# Side-chain substitutions in a nanobody against holo-[acyl-carrier-protein] synthase

A protein surface built from helices and short loops, with hydrocarbon side chains lying among charged and polar ones, poses a problem of balance. A binder has to cover the nonpolar parts closely while compensating the polar groups that it strips of water. The site considered here is such a surface on bacterial holo-[acyl-carrier-protein] synthase, and the binder is a nanobody of 117 residues.

Target sequence: MKIFLGNDICEIERIGEVFSKYGKKFLTRTFTELEIKYCLSNPNLTAQRLAVRFAVKEAVSKALGVGINKLGWDKGINWKDVEVVRGDNGAVKTRLFNKAKAFEEKLGINEWAVSVSHSRTDALATVIGYSSFPS

Starting nanobody sequence: QVQLVESGGGLVQPGGSLRLSCAASRSLDPNAIVGWYRQAPGKERESVASHGVEEYIYYADSVKGRFTISRDNAKNTVYLQMNSLKPEDTAVYYCTTGNFKSRTHSWGQGTQVTVSS

Co-folded model of the target and the binder:
Amino acid sequence: MKIFLGNDICEIERIGEVFSKYGKKFLTRTFTELEIKYCLSNPNLTAQRLAVRFAVKEAVSKALGVGINKLGWDKGINWKDVEVVRGDNGAVKTRLFNKAKAFEEKLGINEWAVSVSHSRTDALATVIGYSSFPS
Amino acid sequence: QVQLVESGGGLVQPGGSLRLSCAASRSLDPNAIVGWYRQAPGKERESVASHGVEEYIYYADSVKGRFTISRDNAKNTVYLQMNSLKPEDTAVYYCTTGNFKSRTHSWGQGTQVTVSS
């Protein structure tokens, strides 16, 4: 079975600083509306929840073997191509769209395992893309 | 560094209304998320309403349609209008802000809301 591993650590305070500075522009550029709703619905956890989602998006880009697009770079995926969702019982799942979906399909990935954790200062995400159908 | 002071709680009959106020000691960051939590005896503190930037306003399902959060930036005050109160709304209500630069949350002593015949 071929697996595609990615991880990322994200400083919660840095995410909070970016959100404090840019507000809605940061939110709508980086997160889907579903993600924004979840993160902002709990004021004391907003920065933590945003940081977790940011780390998952980074981790997925690494698992796909590409980067996230930025000024002057367009060979990877976009932030909103990866959506973090809460499943039943609060489990963390991810859905891929657009360029990220195209990379997922090219690699033969049809399943994702996602694990997230945080301390007071950092969010950690680990993702494994794989196929549940052996080739 | 921001101090928040809750007021407006009290004893009210079922079906009644109350308006909670939360005064901030200084101007809040325009992008700051403010909100109301409540804690009933024997239960964990839960988010009741959240006022984010612009149109991002959220309510717990249990209060949607009955409670309205609002923010007056000129007065540095956040309000929670509570209508159609039920006995299950009985709790201590806390105002808070998502303080992104410090892990210090401004929790006052809260304001008791009791809904009882």

Every structure and outcome described here comes from prediction, and none from experiment. Residues are numbered sequentially along each chain, without an antibody numbering scheme. Each trial is compared with the parent, meaning the best design up to that point.

In the starting model, all three of the nanobody's binding loops (CDR1, CDR2 and CDR3) meet the target, as does part of its framework. They cover the target's nonpolar F19, L40 and P43, together with polar neighbours such as S20, K24, N44 and T46.

## Trial 1: I33M

The CDR1 substitution I33M is predicted to be damaging. The isoleucine rests against the target's F19, L40, P43 and T46. Methionine keeps these contacts except for F19, and the binder's S50 also parts from the target's S41. Both side chains are hydrophobic, so the likely difference is shape, with a compact, branched residue fitting better than a long, flexible one. I33 stays.

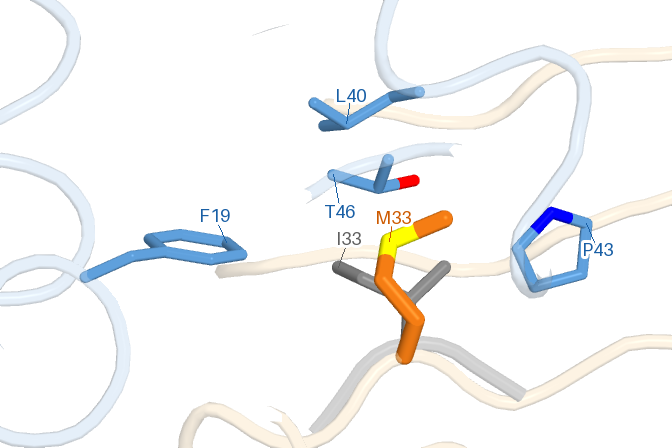
I33M beside the target's F19, L40, P43 and T46, with the old side chain in gray, the new one in orange and target residues in blue. Throughout, dashed lines are the polar contacts of just the one model drawn; the text follows the consensus of the predictions, so the two can differ.

## Trial 2: F100L

In CDR3, F100L is predicted to be tolerated, with no clear gain or loss. Phenylalanine lies against the target's G16, F19 and T46, while leucine keeps G16 and F19 and exchanges T46 for S20. An aromatic ring therefore seems unnecessary for covering this stretch of helix. The parent is unchanged.

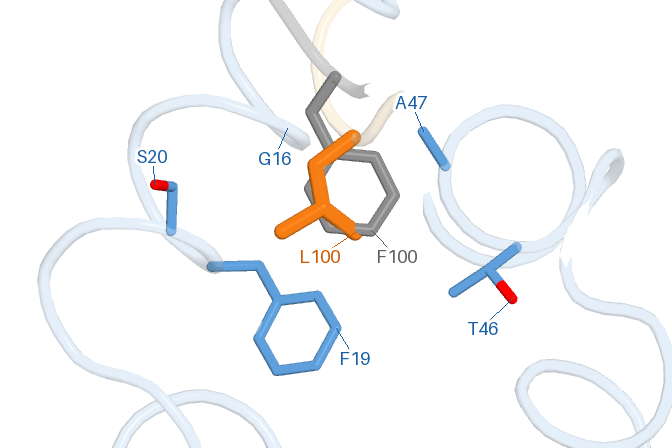
F100L with the target's G16, F19, S20, T46 and A47.

## Trial 3: G98L

G98L, also in CDR3, is predicted to be severely damaging. The glycine only grazes the target's P43 and N44, and with leucine the nanobody has no reliably modelled placement. There may be too little room for the side chain, or the loop may need glycine's backbone freedom. Glycine is kept.

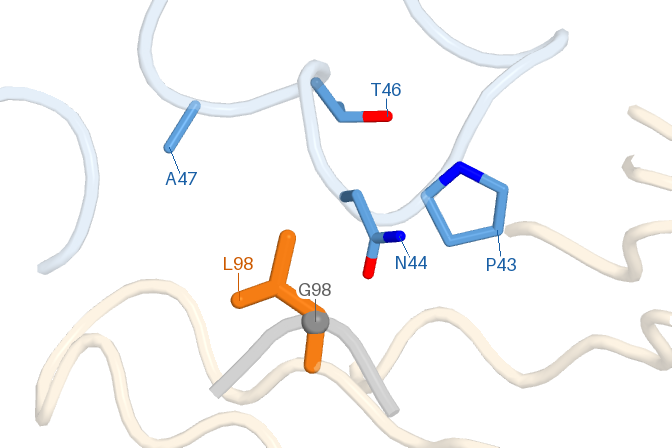
G98L with the target's P43, N44, T46 and A47.

## Trial 4: H105G

Removing a CDR3 side chain through H105G is predicted to be tolerated. Histidine leans on the target's N44, whereas glycine scarcely reaches it. Since the design fares about the same, that contact appears to contribute little. The parent retains H105.

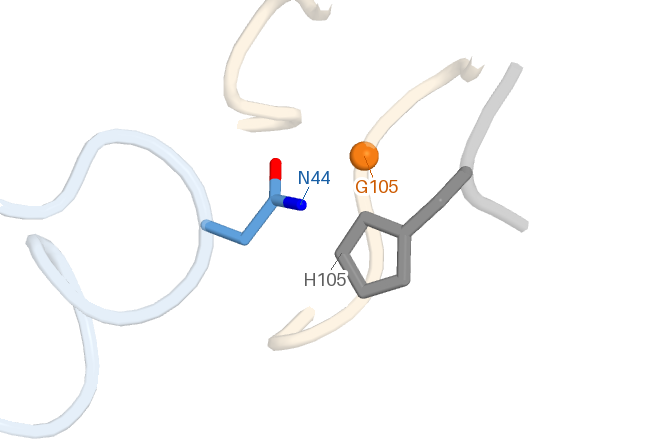
H105G next to the target's N44.

## Trial 5: E55Y

Severe damage is predicted for E55Y in CDR2. The glutamate forms a salt bridge with the target's K24, and the tyrosine variant yields no dependable model of the complex. Losing the charge pair could be responsible, as could the bulk of the ring, and the contacts cannot separate these causes. E55 is kept.

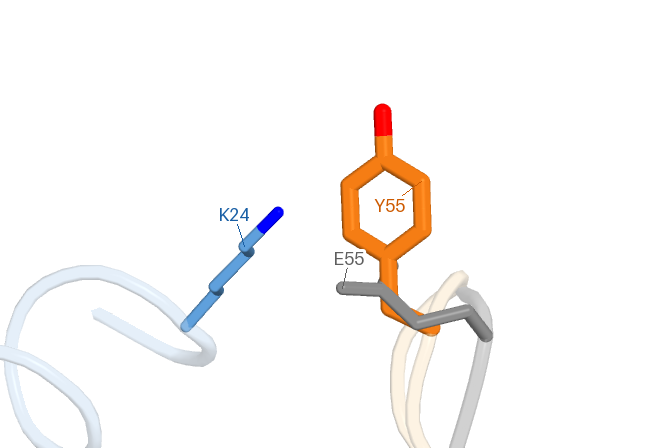
E55Y next to the target's K24.

## Trial 6: G52Y, V53P and F100L

Together, G52Y and V53P in CDR2 and F100L in CDR3 are predicted to be advantageous. Where glycine only brushes the target's L40, tyrosine fits against F19, L40, P43 and T46, and it forms hydrogen bonds with T46 and the backbone of L40. Its ring and hydroxyl suit a nonpolar patch with a polar rim. Proline at binder position 53 sits on the target's S20, in place of valine's contacts with F19 and K24. L100 covers G16, F19 and T46, as the phenylalanine does.

The interface also shifts elsewhere. The binder's E54 meets the target's G23, K101 meets E13, and framework residue D61 forms a salt bridge with K37, while D29 and N31 in CDR1 release S20. The tyrosine is a plausible source of the gain, but this trial cannot divide the credit. All three substitutions pass into the new parent.

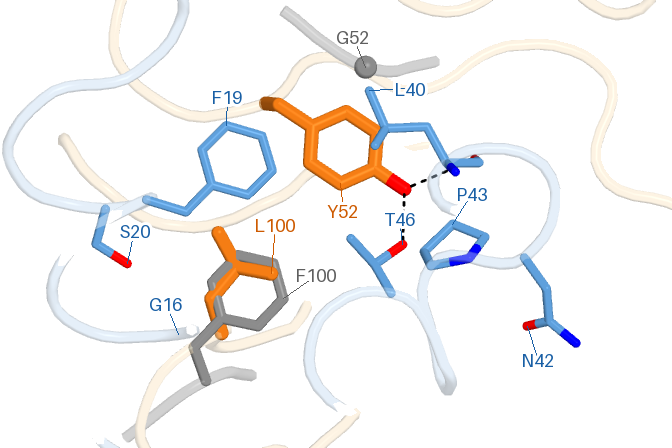
F100L and G52Y among the target's G16, F19, S20, L40, P43 and T46.

## Trial 7: K101V

The CDR3 substitution K101V is predicted to be advantageous. Lysine lies against the target's E13 and E17 but forms no salt bridge with either. Valine keeps both contacts and adds G16. A glycine leaves the face of a helix open, so a short, branched side chain may settle there more closely than a flexible, charged one, despite the acidic neighbours. V101 is carried forward.

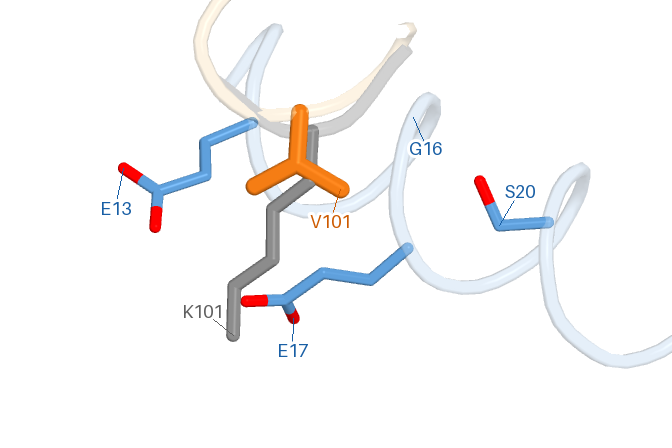
K101V with the target's E13, G16, E17 and S20.

## Trial 8: Y52E

Y52E in CDR2 is predicted to be severely damaging. Tyrosine spans the target's F19, L40, P43 and T46 and hydrogen-bonds at the edge of that patch, whereas the glutamate variant cannot be placed with confidence. The probable cost is the loss of the ring, compounded by a negative charge among nonpolar groups. The parent keeps Y52.

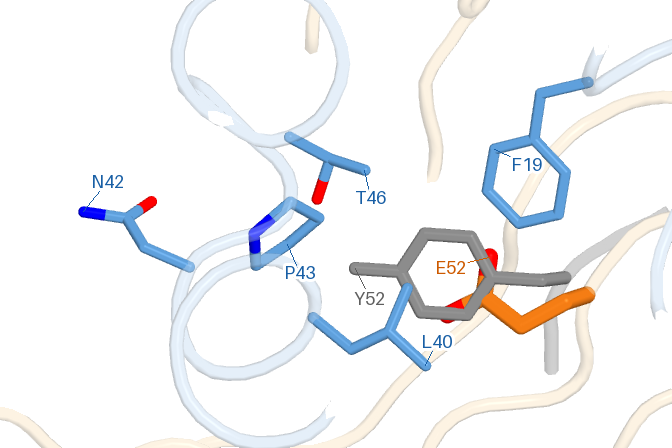
Y52E with the target's F19, L40, N42, P43 and T46.

## Trial 9: Y58V

Shortening a CDR2 side chain through Y58V is predicted to be damaging. Tyrosine covers the target's L40 and S41, but valine reaches only L40, and the binder's V101 loses its contact with G16. The broad ring probably helps to seat the nanobody on the end of this helix. Y58 remains.

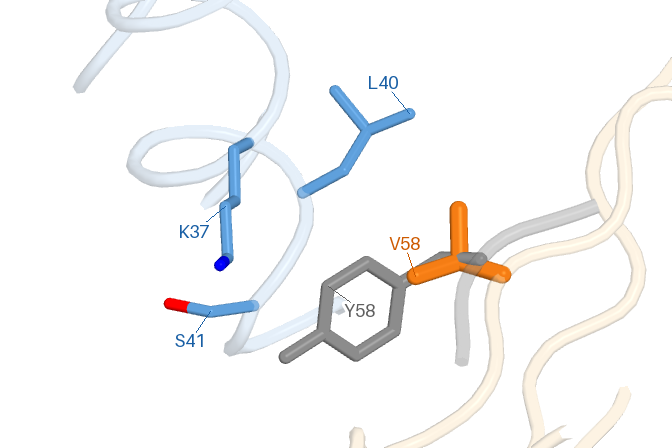
Y58V with the target's K37, L40 and S41.

## Trial 10: Y52V

For Y52V, the prediction is severe damage. Valine still touches the target's F19 and L40, but it gives up P43, T46 and the tyrosine's hydrogen bonds. The binder's I33 also leaves P43, and P53 leaves S20. New contacts from the binder's S47 to S41, and from E54 to K24 in place of G23, do not compensate. Hydrophobicity alone seems insufficient at position 52, and the tyrosine stays.

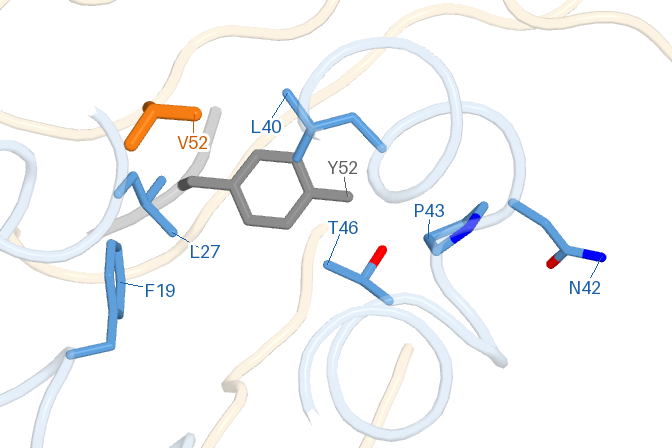
Y52V with the target's F19, L27, L40, P43 and T46.

## Trial 11: H105S

H105S in CDR3 is predicted to be tolerated. In this parent the histidine both rests on the target's N44 and hydrogen-bonds to it, while serine makes only glancing contact. The unchanged outcome agrees with the glycine trial and suggests that an exposed hydrogen bond, which water can replace, is worth little. The parent is retained.

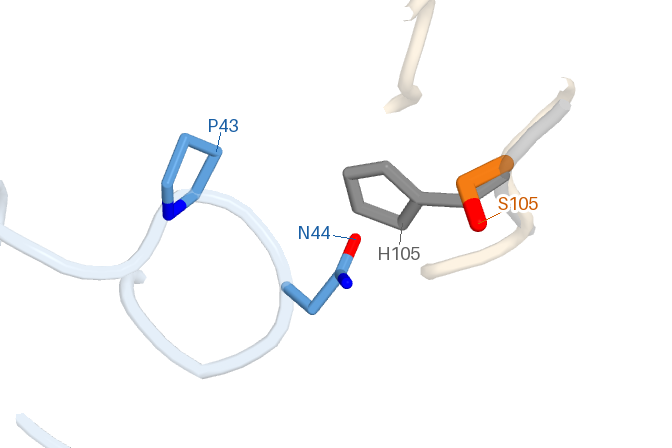
H105S near the target's P43 and N44.

## Trial 12: L100N, R103Y and H105G

The CDR3 combination of L100N, R103Y and H105G is predicted to be severely damaging. In the parent, L100 covers the target's G16, F19 and T46, and H105 meets N44. R103 lies along the target's I12 and A47 and hydrogen-bonds to the backbone of R120. The variant has no credible modelled position on the target.

Because H105G alone is tolerated in an earlier parent, suspicion falls on the other substitutions. Asparagine brings a polar amide to a largely nonpolar contact, and tyrosine lacks arginine's flexible reach, but neither effect is isolated. None of the three is adopted.

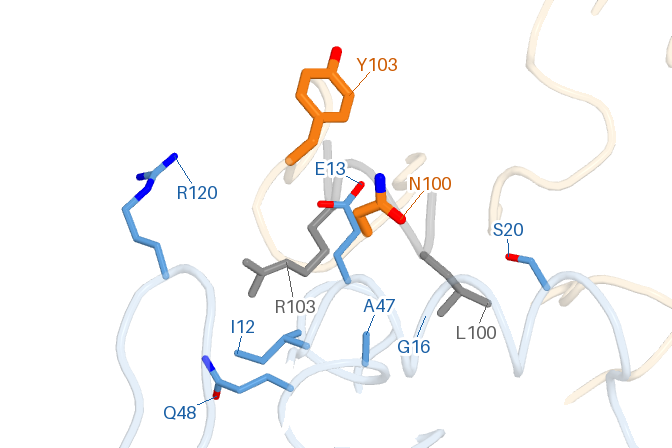
L100N and R103Y with the target's I12, E13, G16, S20, A47 and R120.

## Trial 13: Y52S

Y52S is predicted to be severely damaging. Of the tyrosine's partners on the target, serine retains only F19, and the hydrogen bonds to L40 and T46 disappear. The binder's Y37 and S47 gain contacts with N42 and S41 respectively, while V101 loses G16. Taken with glutamate and valine, serine suggests that this parent needs a side chain large enough to fill the patch and reach its polar rim. Y52 is kept.

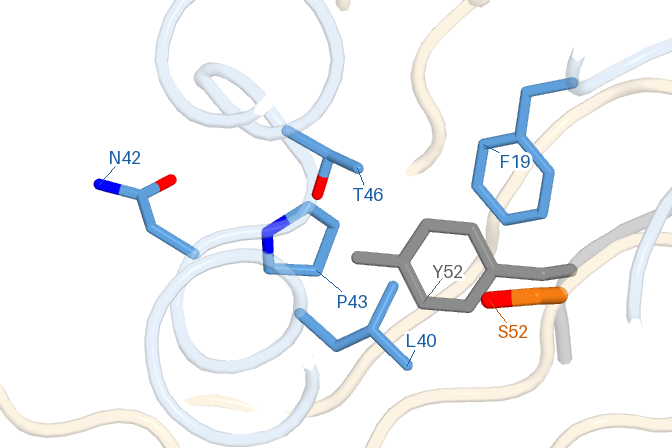
Y52S with the target's F19, L40, N42, P43 and T46.

## Trial 14: E54Q

An advantage is predicted for E54Q in CDR2. Glutamate lies against the target's Y22 and G23 without a salt bridge. Glutamine touches K21 and G23 and gains a hydrogen bond to the backbone of S20. The end of a helix exposes backbone carbonyls, which tend to repel a carboxylate but can accept a hydrogen bond from an amide, and this may explain the gain. Q54 enters the parent.

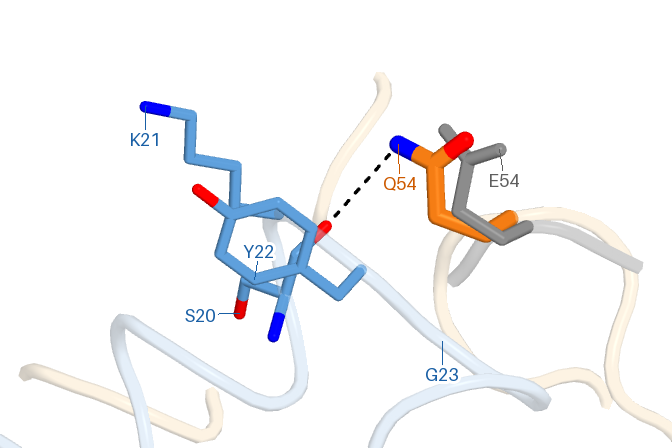
E54Q with the target's S20, K21, Y22 and G23.

## Trial 15: G98V

G98V in CDR3 is predicted to be damaging. Glycine has no persistent contact in this parent, and valine adds contacts with the target's P43 and N44. However, the binder's Y52 loses P43, L100 loses T46 and V101 loses G16. The added bulk seems to prop the surfaces apart, which would also fit the larger penalty for leucine. G98 stays.

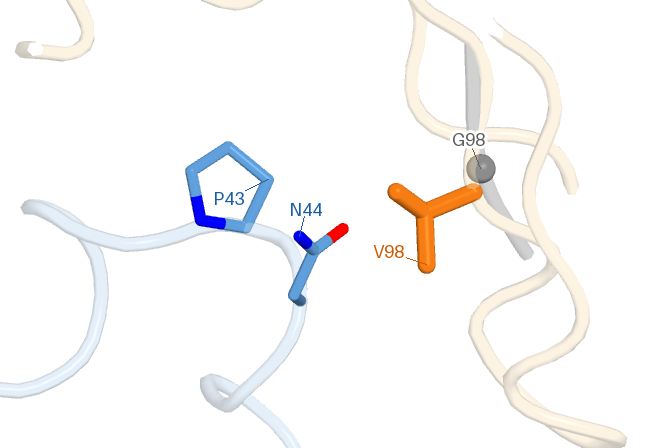
G98V beside the target's P43 and N44.

## Trial 16: I57L

The conservative CDR2 substitution I57L is predicted to be tolerated. Neither side chain makes lasting contact with the target, which is consistent with the lack of any clear effect. The parent keeps I57.

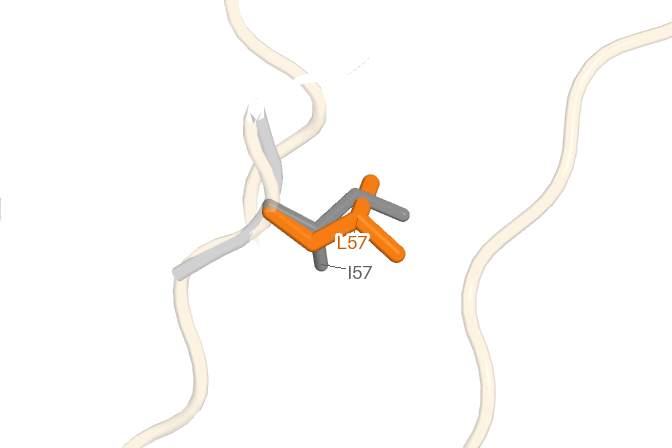
I57L, with no target residue close enough to be drawn.

## Trial 17: D29S

In CDR1, D29S is predicted to be tolerated. The aspartate hydrogen-bonds to the target's S20 in the starting design, but in this parent neither it nor serine engages the target consistently. Removing the charge makes no evident difference, and D29 remains.

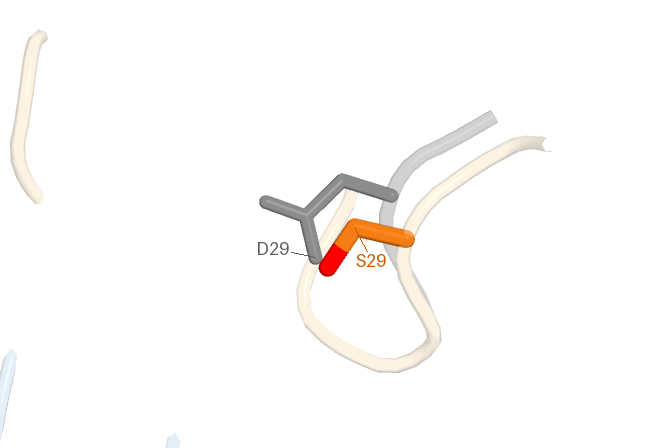
D29S, with no target residue near enough to be shown.

## The resulting design

The best design is that of trial 14, which carries G52Y, V53P, E54Q, F100L and K101V. It is predicted to be far better than the starting nanobody, and its interface is modelled with confidence.

Final nanobody sequence: QVQLVESGGGLVQPGGSLRLSCAASRSLDPNAIVGWYRQAPGKERESVASHYPQEYIYYADSVKGRFTISRDNAKNTVYLQMNSLKPEDTAVYYCTTGNLVSRTHSWGQGTQVTVSS

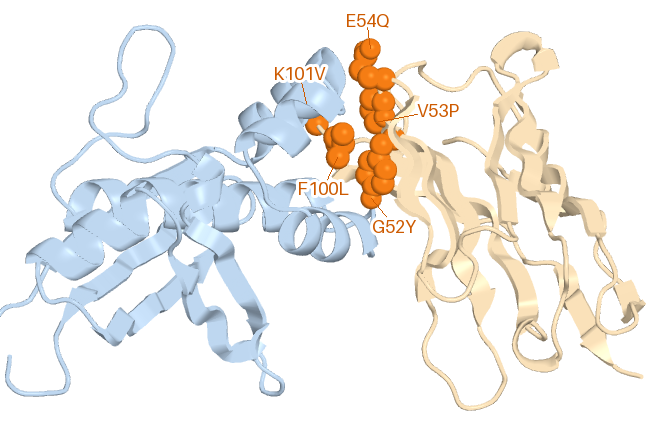
The whole final complex, with the target in pale blue, the binder in pale orange and the side chains that differ from the start as orange spheres.

## What the target asks of a binder

The predictions favor an interface centred on the target's F19, L40, P43 and T46, filled by a tyrosine at binder position 52 that supplies both a broad ring and hydrogen bonds. Beside it, they prefer isoleucine to methionine at position 33, and tyrosine to valine at 58. Along the target helix around G16, they favor nonpolar residues: leucine or phenylalanine at binder position 100, and valine at 101. At the end of that helix, they prefer a neutral amide at binder position 54.

The modelled interface also uses the binder's Y37, P53, Y56, D61 and R103, although no single substitution tests them. Positions 29, 57 and 105 tolerate the replacements tried. The predictions disfavor a small or acidic replacement for Y52, tyrosine in place of E55, and the joint substitution of L100, R103 and H105 tried here. They also favor keeping glycine at position 98, where added bulk appears to cost more than its new contacts provide.